# Minibinder substitutions against a phage tail assembly protein

The target is a phage tail assembly protein, or possibly one domain of it.

Target sequence: MKHELNKPLTFEGKEYKDINVPLESLTGDDIVVAEREFVATGNAAGVAETSKAFQAYVAARAAKVPVELILSLGAKDFTAITLQVQNFLLMQD

Starting binder: SRERIRILTEEVLRKFRKARAAFRLADRMRRKGEGTQEDIEWALYIGVNSIEVAKVLIRWIERLL

Predicted starting complex, target first:
Amino acid sequence: MKHELNKPLTFEGKEYKDINVPLESLTGDDIVVAEREFVATGNAAGVAETSKAFQAYVAARAAKVPVELILSLGAKDFTAITLQVQNFLLMQD
Amino acid sequence: SRERIRILTEEVLRKFRKARAAFRLADRMRRKGEGTQEDIEWALYIGVNSIEVAKVLIRWIERLL
Repeated sequence: MKHELNKPLTFEGKEYKDINVPLESLTGDDIVVAEREFVATGNAAGVAETSKAFQAYVAARAAKVPVELILSLGAKDFTAITLQVQNFLLMQD
Repeated sequence: SRERIRILTEEVLRKFRKARAAFRLADRMRRKGEGTQEDIEWALYIGVNSIEVAKVLIRWIERLL
């Protein structure tokens, strides 16, 4: 998916007005790597698939950006993107 | 696993609470004329989506029984 940012972001000297998050291109390896990175940051007990932090790592892998970029998005943009990830992980018809 | 079922049950309840909060927010915005129509529709979407997620988690629980 391509997401037009509600609040443009400058990250590491580059301005983003949109972000492309091609979730359909992800492989099982991508999910395993995202989970490993998520756990390394002190995962609390819970359901990873509904965790905003895990969803941010998955989004970052799909967009090929550092997770810090995803975490730096405005709250509305972050919520929209992570919601799309949650749906991708849980609601595959 | 009883631990896994407990964790999933708590997450189901959290999703229902999120759905209720989202629907209450949408209703509040509509009654008070606050926010745009787009904001109201987004809150409603969040509410409905949270219920759909809860339904998936309930199916996961059923598979562990």

The site on the target combines helical residues (Lys52, Thr79, Ala80, Leu83, Gln86, Asn87, Leu90 and Met91) with loop residues (Gly46, Val47, Glu49, Thr50 and Asp93). A 65-residue minibinder meets it with two helices. Nothing here is measured: all structures and binding effects are computational predictions.

Each mutant is made from, and compared with, the template, meaning the best design so far. Substitutions are always in the binder.

## Ile7→His

Ile7, in the binder's first helix, rests against target Gly46. Is predicted binding worse or better with Ile7→His?

Result: Worse, most likely. The mutant has no reliable modelled pose, and the template stays. Glycine leaves the target's backbone exposed, and a compact hydrocarbon may fit there better than a polar ring.

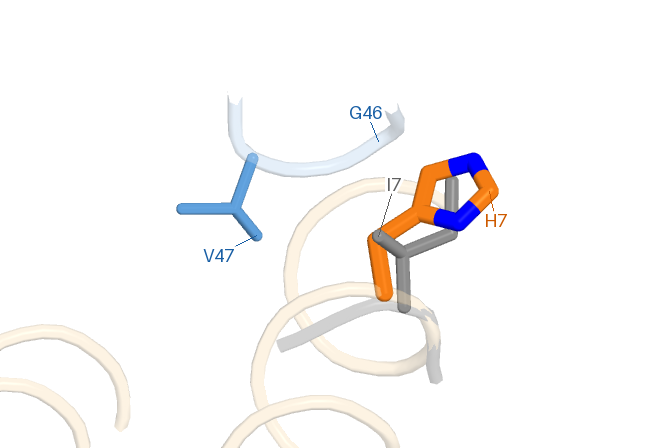
Ile7→His near target Gly46 and Val47, with the old side chain gray, the new one orange and target residues blue. Each close-up shows one of several predicted models, with close polar atoms joined by dashes; the text goes by what most predictions agree on, which may be fewer bonds.

## Glu52→Trp

Binder Glu52, in the second helix, lies against target Met91. With Glu52→Trp, would the binder be expected to hold on more firmly?

Result: Yes, more firmly, as modelled, and this mutant becomes the template. Trp52 covers target Asn87, Leu90 and Met91, although binder Lys15 loses its hydrogen bond to target Gln86. A broad ring probably suits this largely hydrophobic patch better than a charge does.

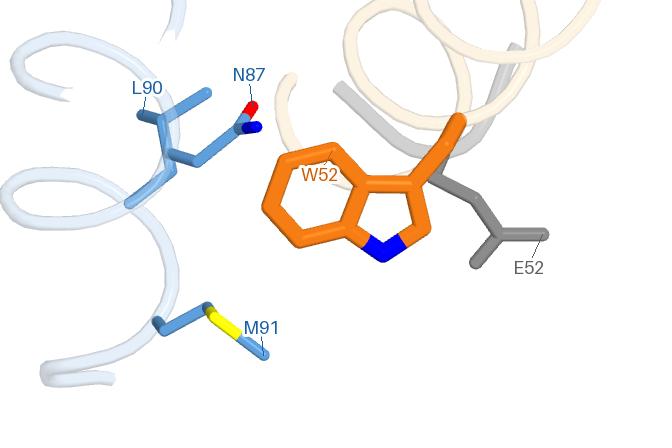
Glu52→Trp beside target Asn87, Leu90 and Met91.

## Glu10→Lys and Ala22→Ser

Neither of these first-helix residues has a persistent target contact. Is predicted binding lost with Glu10→Lys and Ala22→Ser?

Result: No, the prediction is a gain, and both are carried forward. The new residues also stay clear of the target. Elsewhere, binder Lys15 regains its bond to target Gln86, binder Trp42 reaches target Thr79, and binder Lys18 no longer sits near the like-charged target Lys52. The benefit seems indirect and cannot be assigned to either substitution.

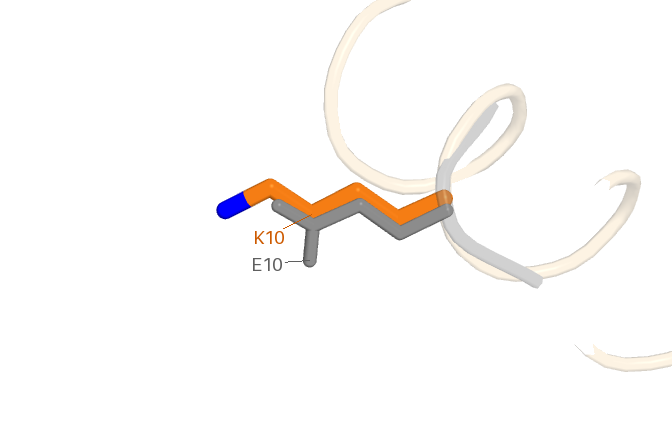
Glu10→Lys, with no target residue near enough to draw.

## Glu11→Gly and Lys15→Pro

In the first helix, Glu11 touches target Val47 and Thr50 and hydrogen-bonds to the latter. Lys15 touches Thr50 too and bonds to target Gln86. Would Glu11→Gly with Lys15→Pro be predicted to mature affinity?

Result: No, predicted affinity erodes sharply, and the pair is dropped. No dependable pose emerges. Both hydrogen-bonding side chains are gone, and glycine and proline each tend to destabilize helices, so either could be responsible.

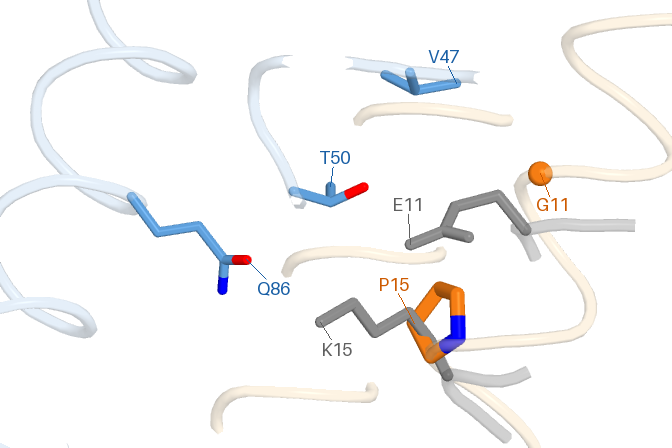
Glu11→Gly and Lys15→Pro near target Val47, Thr50 and Gln86.

## Trp52→Thr

In the current template, binder Trp52 lies on target Asn87 and Leu90. True or false: Trp52→Thr would cost some predicted binding.

Result: True, modelled binding falls, so tryptophan stays. Thr52 touches only target Met91, as the original glutamate did. This suggests that the advantage of tryptophan comes from the surface it covers, beyond simply removing a charge.

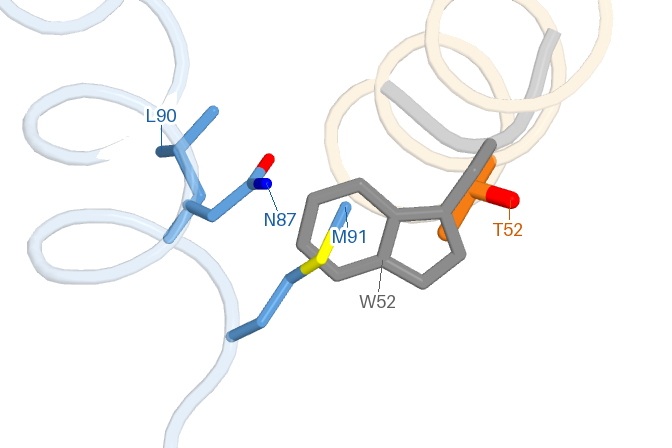
Trp52→Thr beside target Asn87, Leu90 and Met91.

## Val53→Ile

Val53, in the second helix, sits against target Gln86 and Leu90. Does computed binding get worse or better with Val53→Ile?

Result: Much worse, most likely, and valine stays. Ile53 keeps both partners, and binder Asn49 now touches target Leu83. However, binder Trp42 loses target Thr79 and Leu83, and binder Ile46 also loses Leu83. One extra carbon in a tight spot may lever the helix away.

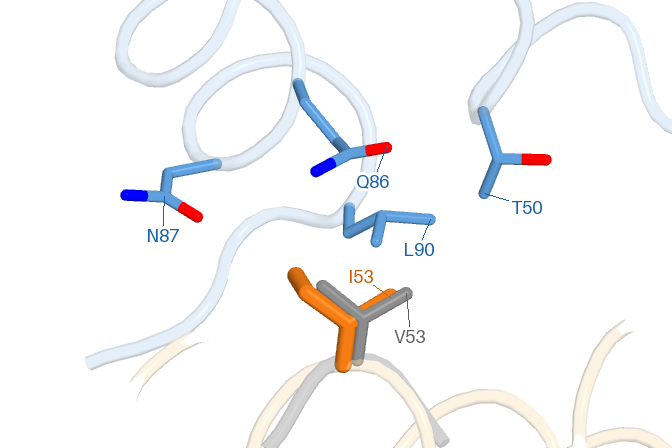
Val53→Ile among target Thr50, Gln86, Asn87 and Leu90.

## Lys15→Val

Binder Lys15 bridges target Thr50 and Gln86, hydrogen-bonding to the latter. Would Lys15→Val give a firmer predicted hold?

Result: No, the modelled hold is about as firm as before, and the template is unchanged. Val15 makes no lasting contact, binder Glu11 stops packing against target Thr50, and binder Lys18 again approaches target Lys52. The lysine's contacts apparently add little overall.

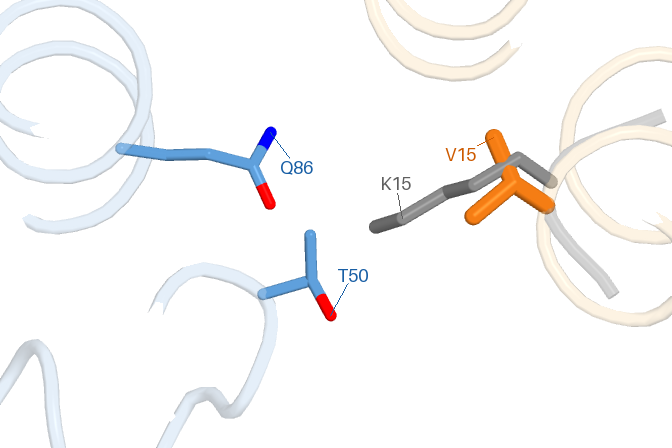
Lys15→Val near target Thr50 and Gln86.

## Val53→Leu and Val56→Leu

Both second-helix valines touch target Leu90, and Val53 also meets target Gln86. Is modelled binding lost with Val53→Leu and Val56→Leu?

Result: Yes, predicted binding declines steeply, and neither is kept. The mutant finds no convincing pose. Two larger side chains may crowd Leu90, in keeping with the isoleucine result at position 53, though position 56 is not tested alone.

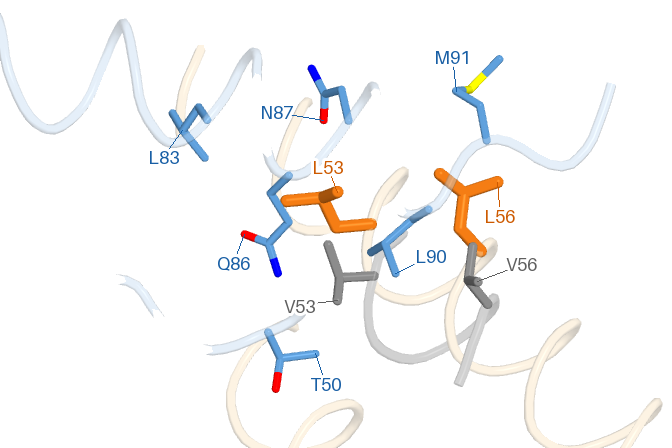
Val53→Leu and Val56→Leu facing target Thr50, Leu83, Gln86, Asn87, Leu90 and Met91.

## Ile7→Phe

Binder Ile7 still lies against target Gly46. Would Ile7→Phe count as affinity-maturing in the predictions?

Result: No, it erodes predicted affinity, so isoleucine remains. Phe7 still touches Gly46, but binder Leu57 loses contact with target Thr50. Since both histidine and phenylalanine fare worse, ring shape may matter more here than polarity.

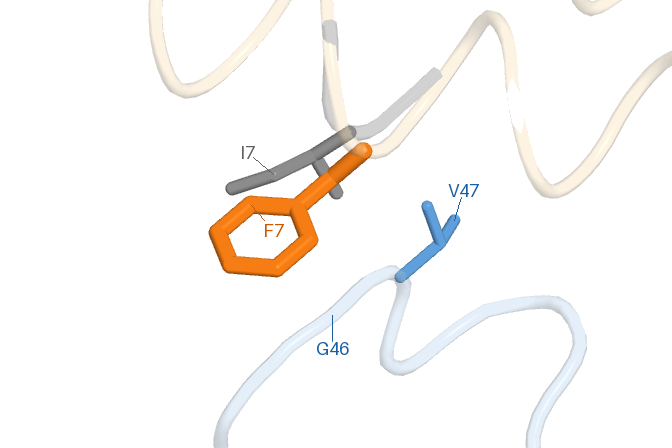
Ile7→Phe near target Gly46 and Val47.

## Trp60→Val

Late in the second helix, Trp60 spans target Glu49 and Leu90. True or false: Trp60→Val is expected to cost binding.

Result: True, and the predicted loss is large, so the template stands. No pose can be assigned with confidence. Valine is probably too short to connect the target's loop with its helix.

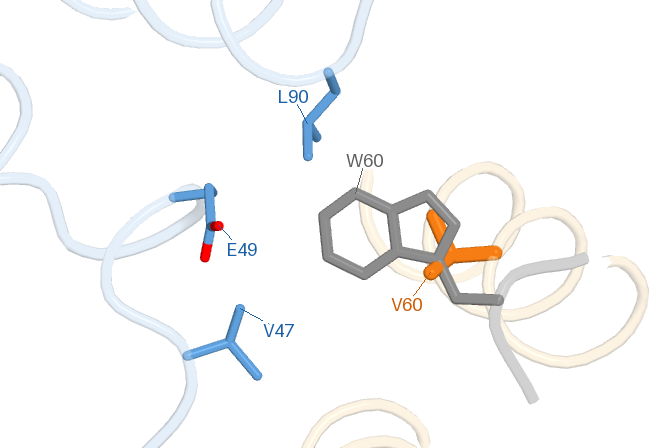
Trp60→Val near target Val47, Glu49 and Leu90.

## Leu8→Phe and Glu11→Lys

In the first helix, Leu8 only grazes target Val47, while Glu11 contacts Val47 and hydrogen-bonds to target Thr50. Is predicted binding worse or better with Leu8→Phe and Glu11→Lys?

Result: Far worse, most likely, and both are discarded. The pose becomes uncertain. Lysine cannot accept a hydrogen bond as glutamate can, and phenylalanine may crowd the loop, but their effects cannot be separated.

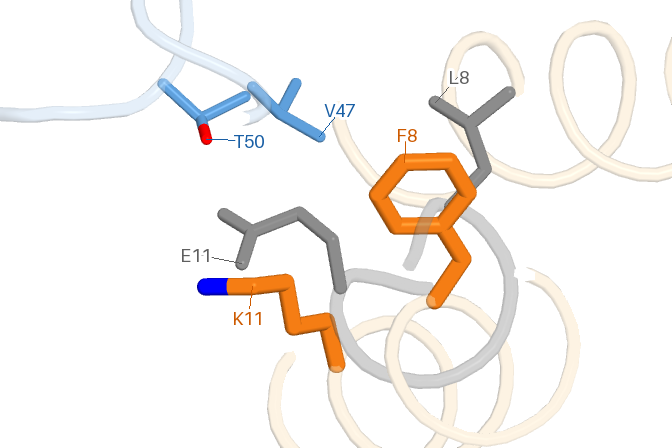
Leu8→Phe and Glu11→Lys near target Val47 and Thr50.

## Leu57→Lys and Trp60→Phe

In the second helix, Leu57 touches target Thr50, and Trp60 touches target Glu49 and Leu90. With Leu57→Lys and Trp60→Phe, would the modelled binder hold on more firmly?

Result: No, far less firmly by prediction, and the template is retained. There is no trustworthy pose. A charge may be awkward against Thr50, and phenylalanine lacks both the reach and the hydrogen-bond donor of tryptophan. Either could explain the loss.

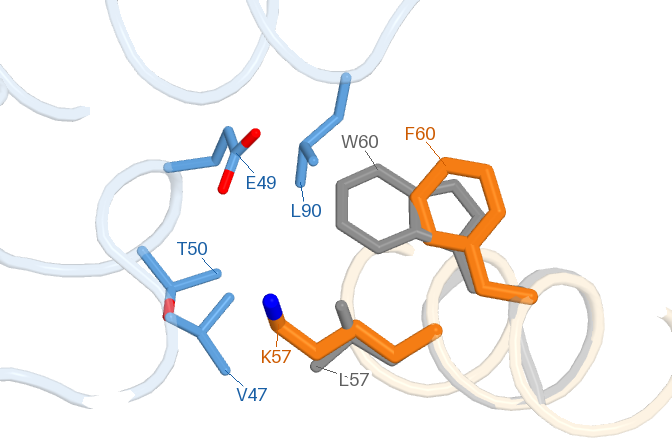
Leu57→Lys and Trp60→Phe, laid onto the template's pose, near target Val47, Glu49, Thr50 and Leu90.

## Ile46→His

Binder Ile46, in the second helix, leans on target Leu83. Is computed binding lost with Ile46→His?

Result: Yes, binding is predicted to decline, and isoleucine stays. His46 keeps no regular contact with the target. A polar ring is probably a poorer neighbor for leucine than a hydrocarbon chain is.

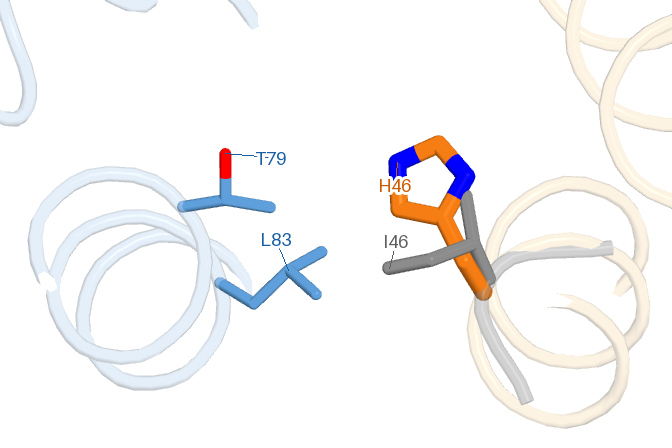
Ile46→His near target Thr79 and Leu83.

## Lys15→Phe

Binder Lys15 still touches target Thr50 and hydrogen-bonds to target Gln86. Would Lys15→Phe be expected to mature affinity?

Result: Yes, predicted affinity matures, and this mutant becomes the template. Phe15 lies against both residues, and binder Arg14 gains a hydrogen bond to the backbone of Thr50. The ring may fill the space between loop and helix well enough to offset several costs. Binder Trp42, Ile46 and Val53 lose contact with target Thr79, Leu83 and Gln86, respectively, and binder Lys18 nears target Lys52.

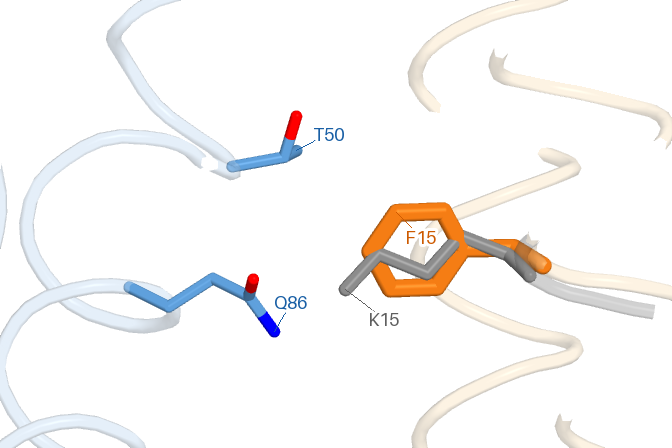
Lys15→Phe beside target Thr50 and Gln86.

## Phe15→Leu

Binder Phe15 now rests on target Thr50 and Gln86. True or false: Phe15→Leu would cost predicted binding.

Result: True, the computed loss is large, and phenylalanine stays. Leu15 holds neither partner, and binder Arg4 and Arg14 lose their bonds to the backbone of target Gly46 and Thr50. New contacts, from binder Leu8 to target Val47 and binder Asn49 to target Gln86, do not compensate. As with valine, hydrophobicity without reach seems insufficient.

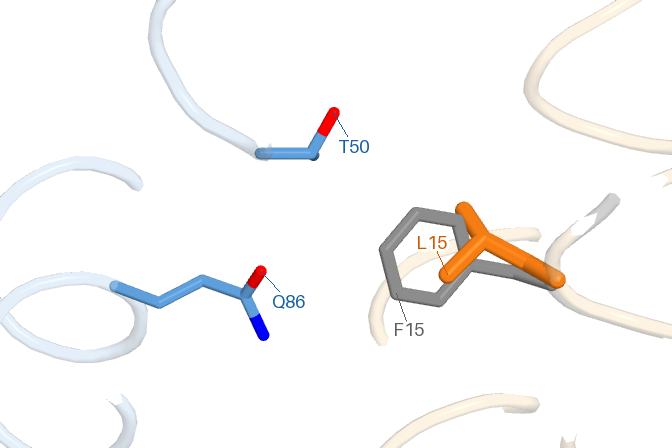
Phe15→Leu near target Thr50 and Gln86.

## Glu11→Asp

Binder Glu11 touches target Val47 and Thr50, hydrogen-bonding to Thr50. Does modelled binding get worse or better with Glu11→Asp?

Result: Most likely neither, so the template keeps glutamate. Asp11 preserves the Val47 contact and the hydrogen bond but no longer packs against Thr50. Binder Arg14 and Leu57 gain contacts with Thr50, and binder Leu8 with Val47. The acidic group appears to matter more than its exact reach.

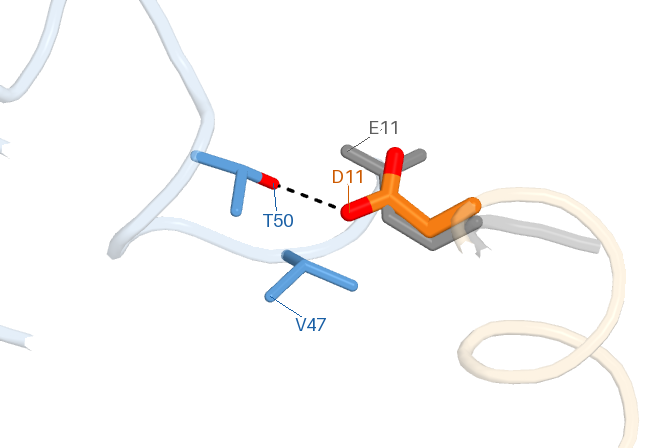
Glu11→Asp beside target Val47 and Thr50.

## Leu13→Glu and Trp60→Arg

Leu13, in the first helix, has no stable target contact. Binder Trp60 touches target Glu49 and Leu90 and now hydrogen-bonds to target Asp93. Would Leu13→Glu with Trp60→Arg give a firmer predicted hold?

Result: No, the computed hold is about as firm as before, and neither is adopted. Glu13 stays away from the target. Arg60 gives up Leu90 but forms salt bridges with Glu49 and Asp93. Charge pairing plausibly replaces the ring's packing, although arginine is not tested alone.

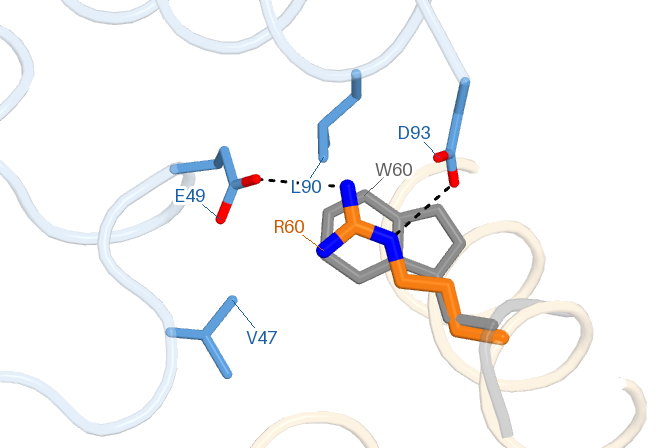
Trp60→Arg near target Val47, Glu49, Leu90 and Asp93.

## Trp60→Tyr

Binder Trp60 links target Glu49, Leu90 and Asp93. Is predicted binding lost with Trp60→Tyr?

Result: Yes, modelled binding declines, and tryptophan remains. Tyr60 keeps Leu90 and hydrogen-bonds to target Gln92 but leaves both acidic residues. Tryptophan and arginine each engage those two acids, which may be what this position requires.

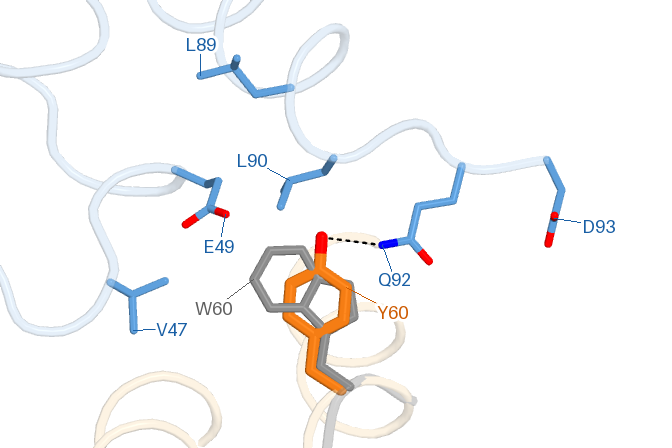
Trp60→Tyr among target Val47, Glu49, Leu89, Leu90, Gln92 and Asp93.

## Glu38→Leu

Glu38, early in the second helix, makes no consistent target contact. Would Glu38→Leu be predicted to mature affinity?

Result: No, predicted affinity stays flat, and the template is unchanged. Leu38 does not engage the target either, so its hydrophobic surface presumably has nothing to cover.

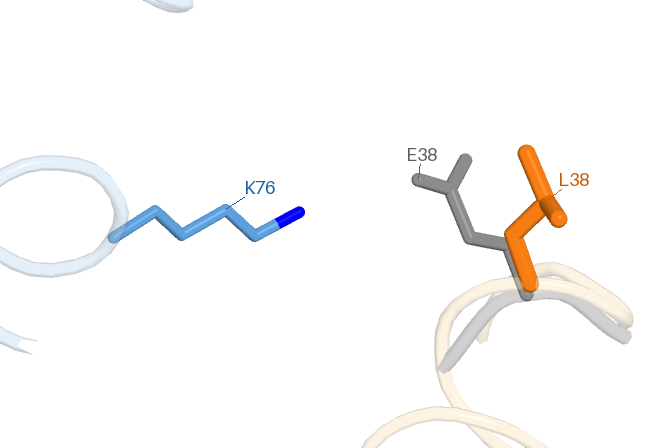
Glu38→Leu near target Lys76.

## The best design

The best design is the Lys15→Phe mutant, which also carries Glu52→Trp, Glu10→Lys and Ala22→Ser. It has a confidently modelled interface and is predicted to bind far better than the starting binder.

Final sequence: SRERIRILTKEVLRFFRKARASFRLADRMRRKGEGTQEDIEWALYIGVNSIWVAKVLIRWIERLL

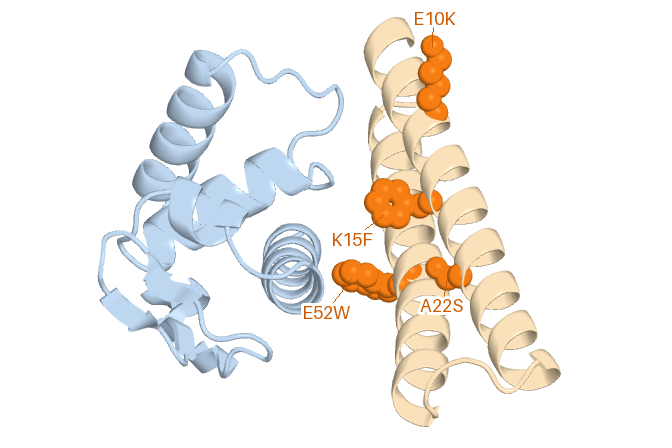
The final complex, with the target pale blue, the binder pale orange and side chains that differ from the start as orange spheres.

## What this target wants

Along the binder's first helix, the predictions favor isoleucine at position 7 against target Gly46, an acid at 11 to hydrogen-bond with target Thr50, and phenylalanine at 15 across target Thr50 and Gln86. Binder Arg4 and Arg14 add bonds to the loop's backbone.

Along the second helix, they favor tryptophan at 52 over target Asn87, Leu90 and Met91, with small valines at 53 and 56 against Leu90. Position 60 does best with a long side chain that engages target Glu49 and Asp93: tryptophan, or possibly arginine. Binder Trp42 and Tyr45 cover target Leu83, while binder Asn49 bonds to target Asn87 and binder Arg63 pairs with target Asp93, though none of these four is varied.

The predictions disfavor rings at binder position 7, histidine at 46, added bulk at 53, and smaller replacements for Phe15, Trp52 or Trp60. Helix-breaking residues at 11 and 15, and lysine at 11 or 57, also look risky, but that evidence comes only from paired substitutions.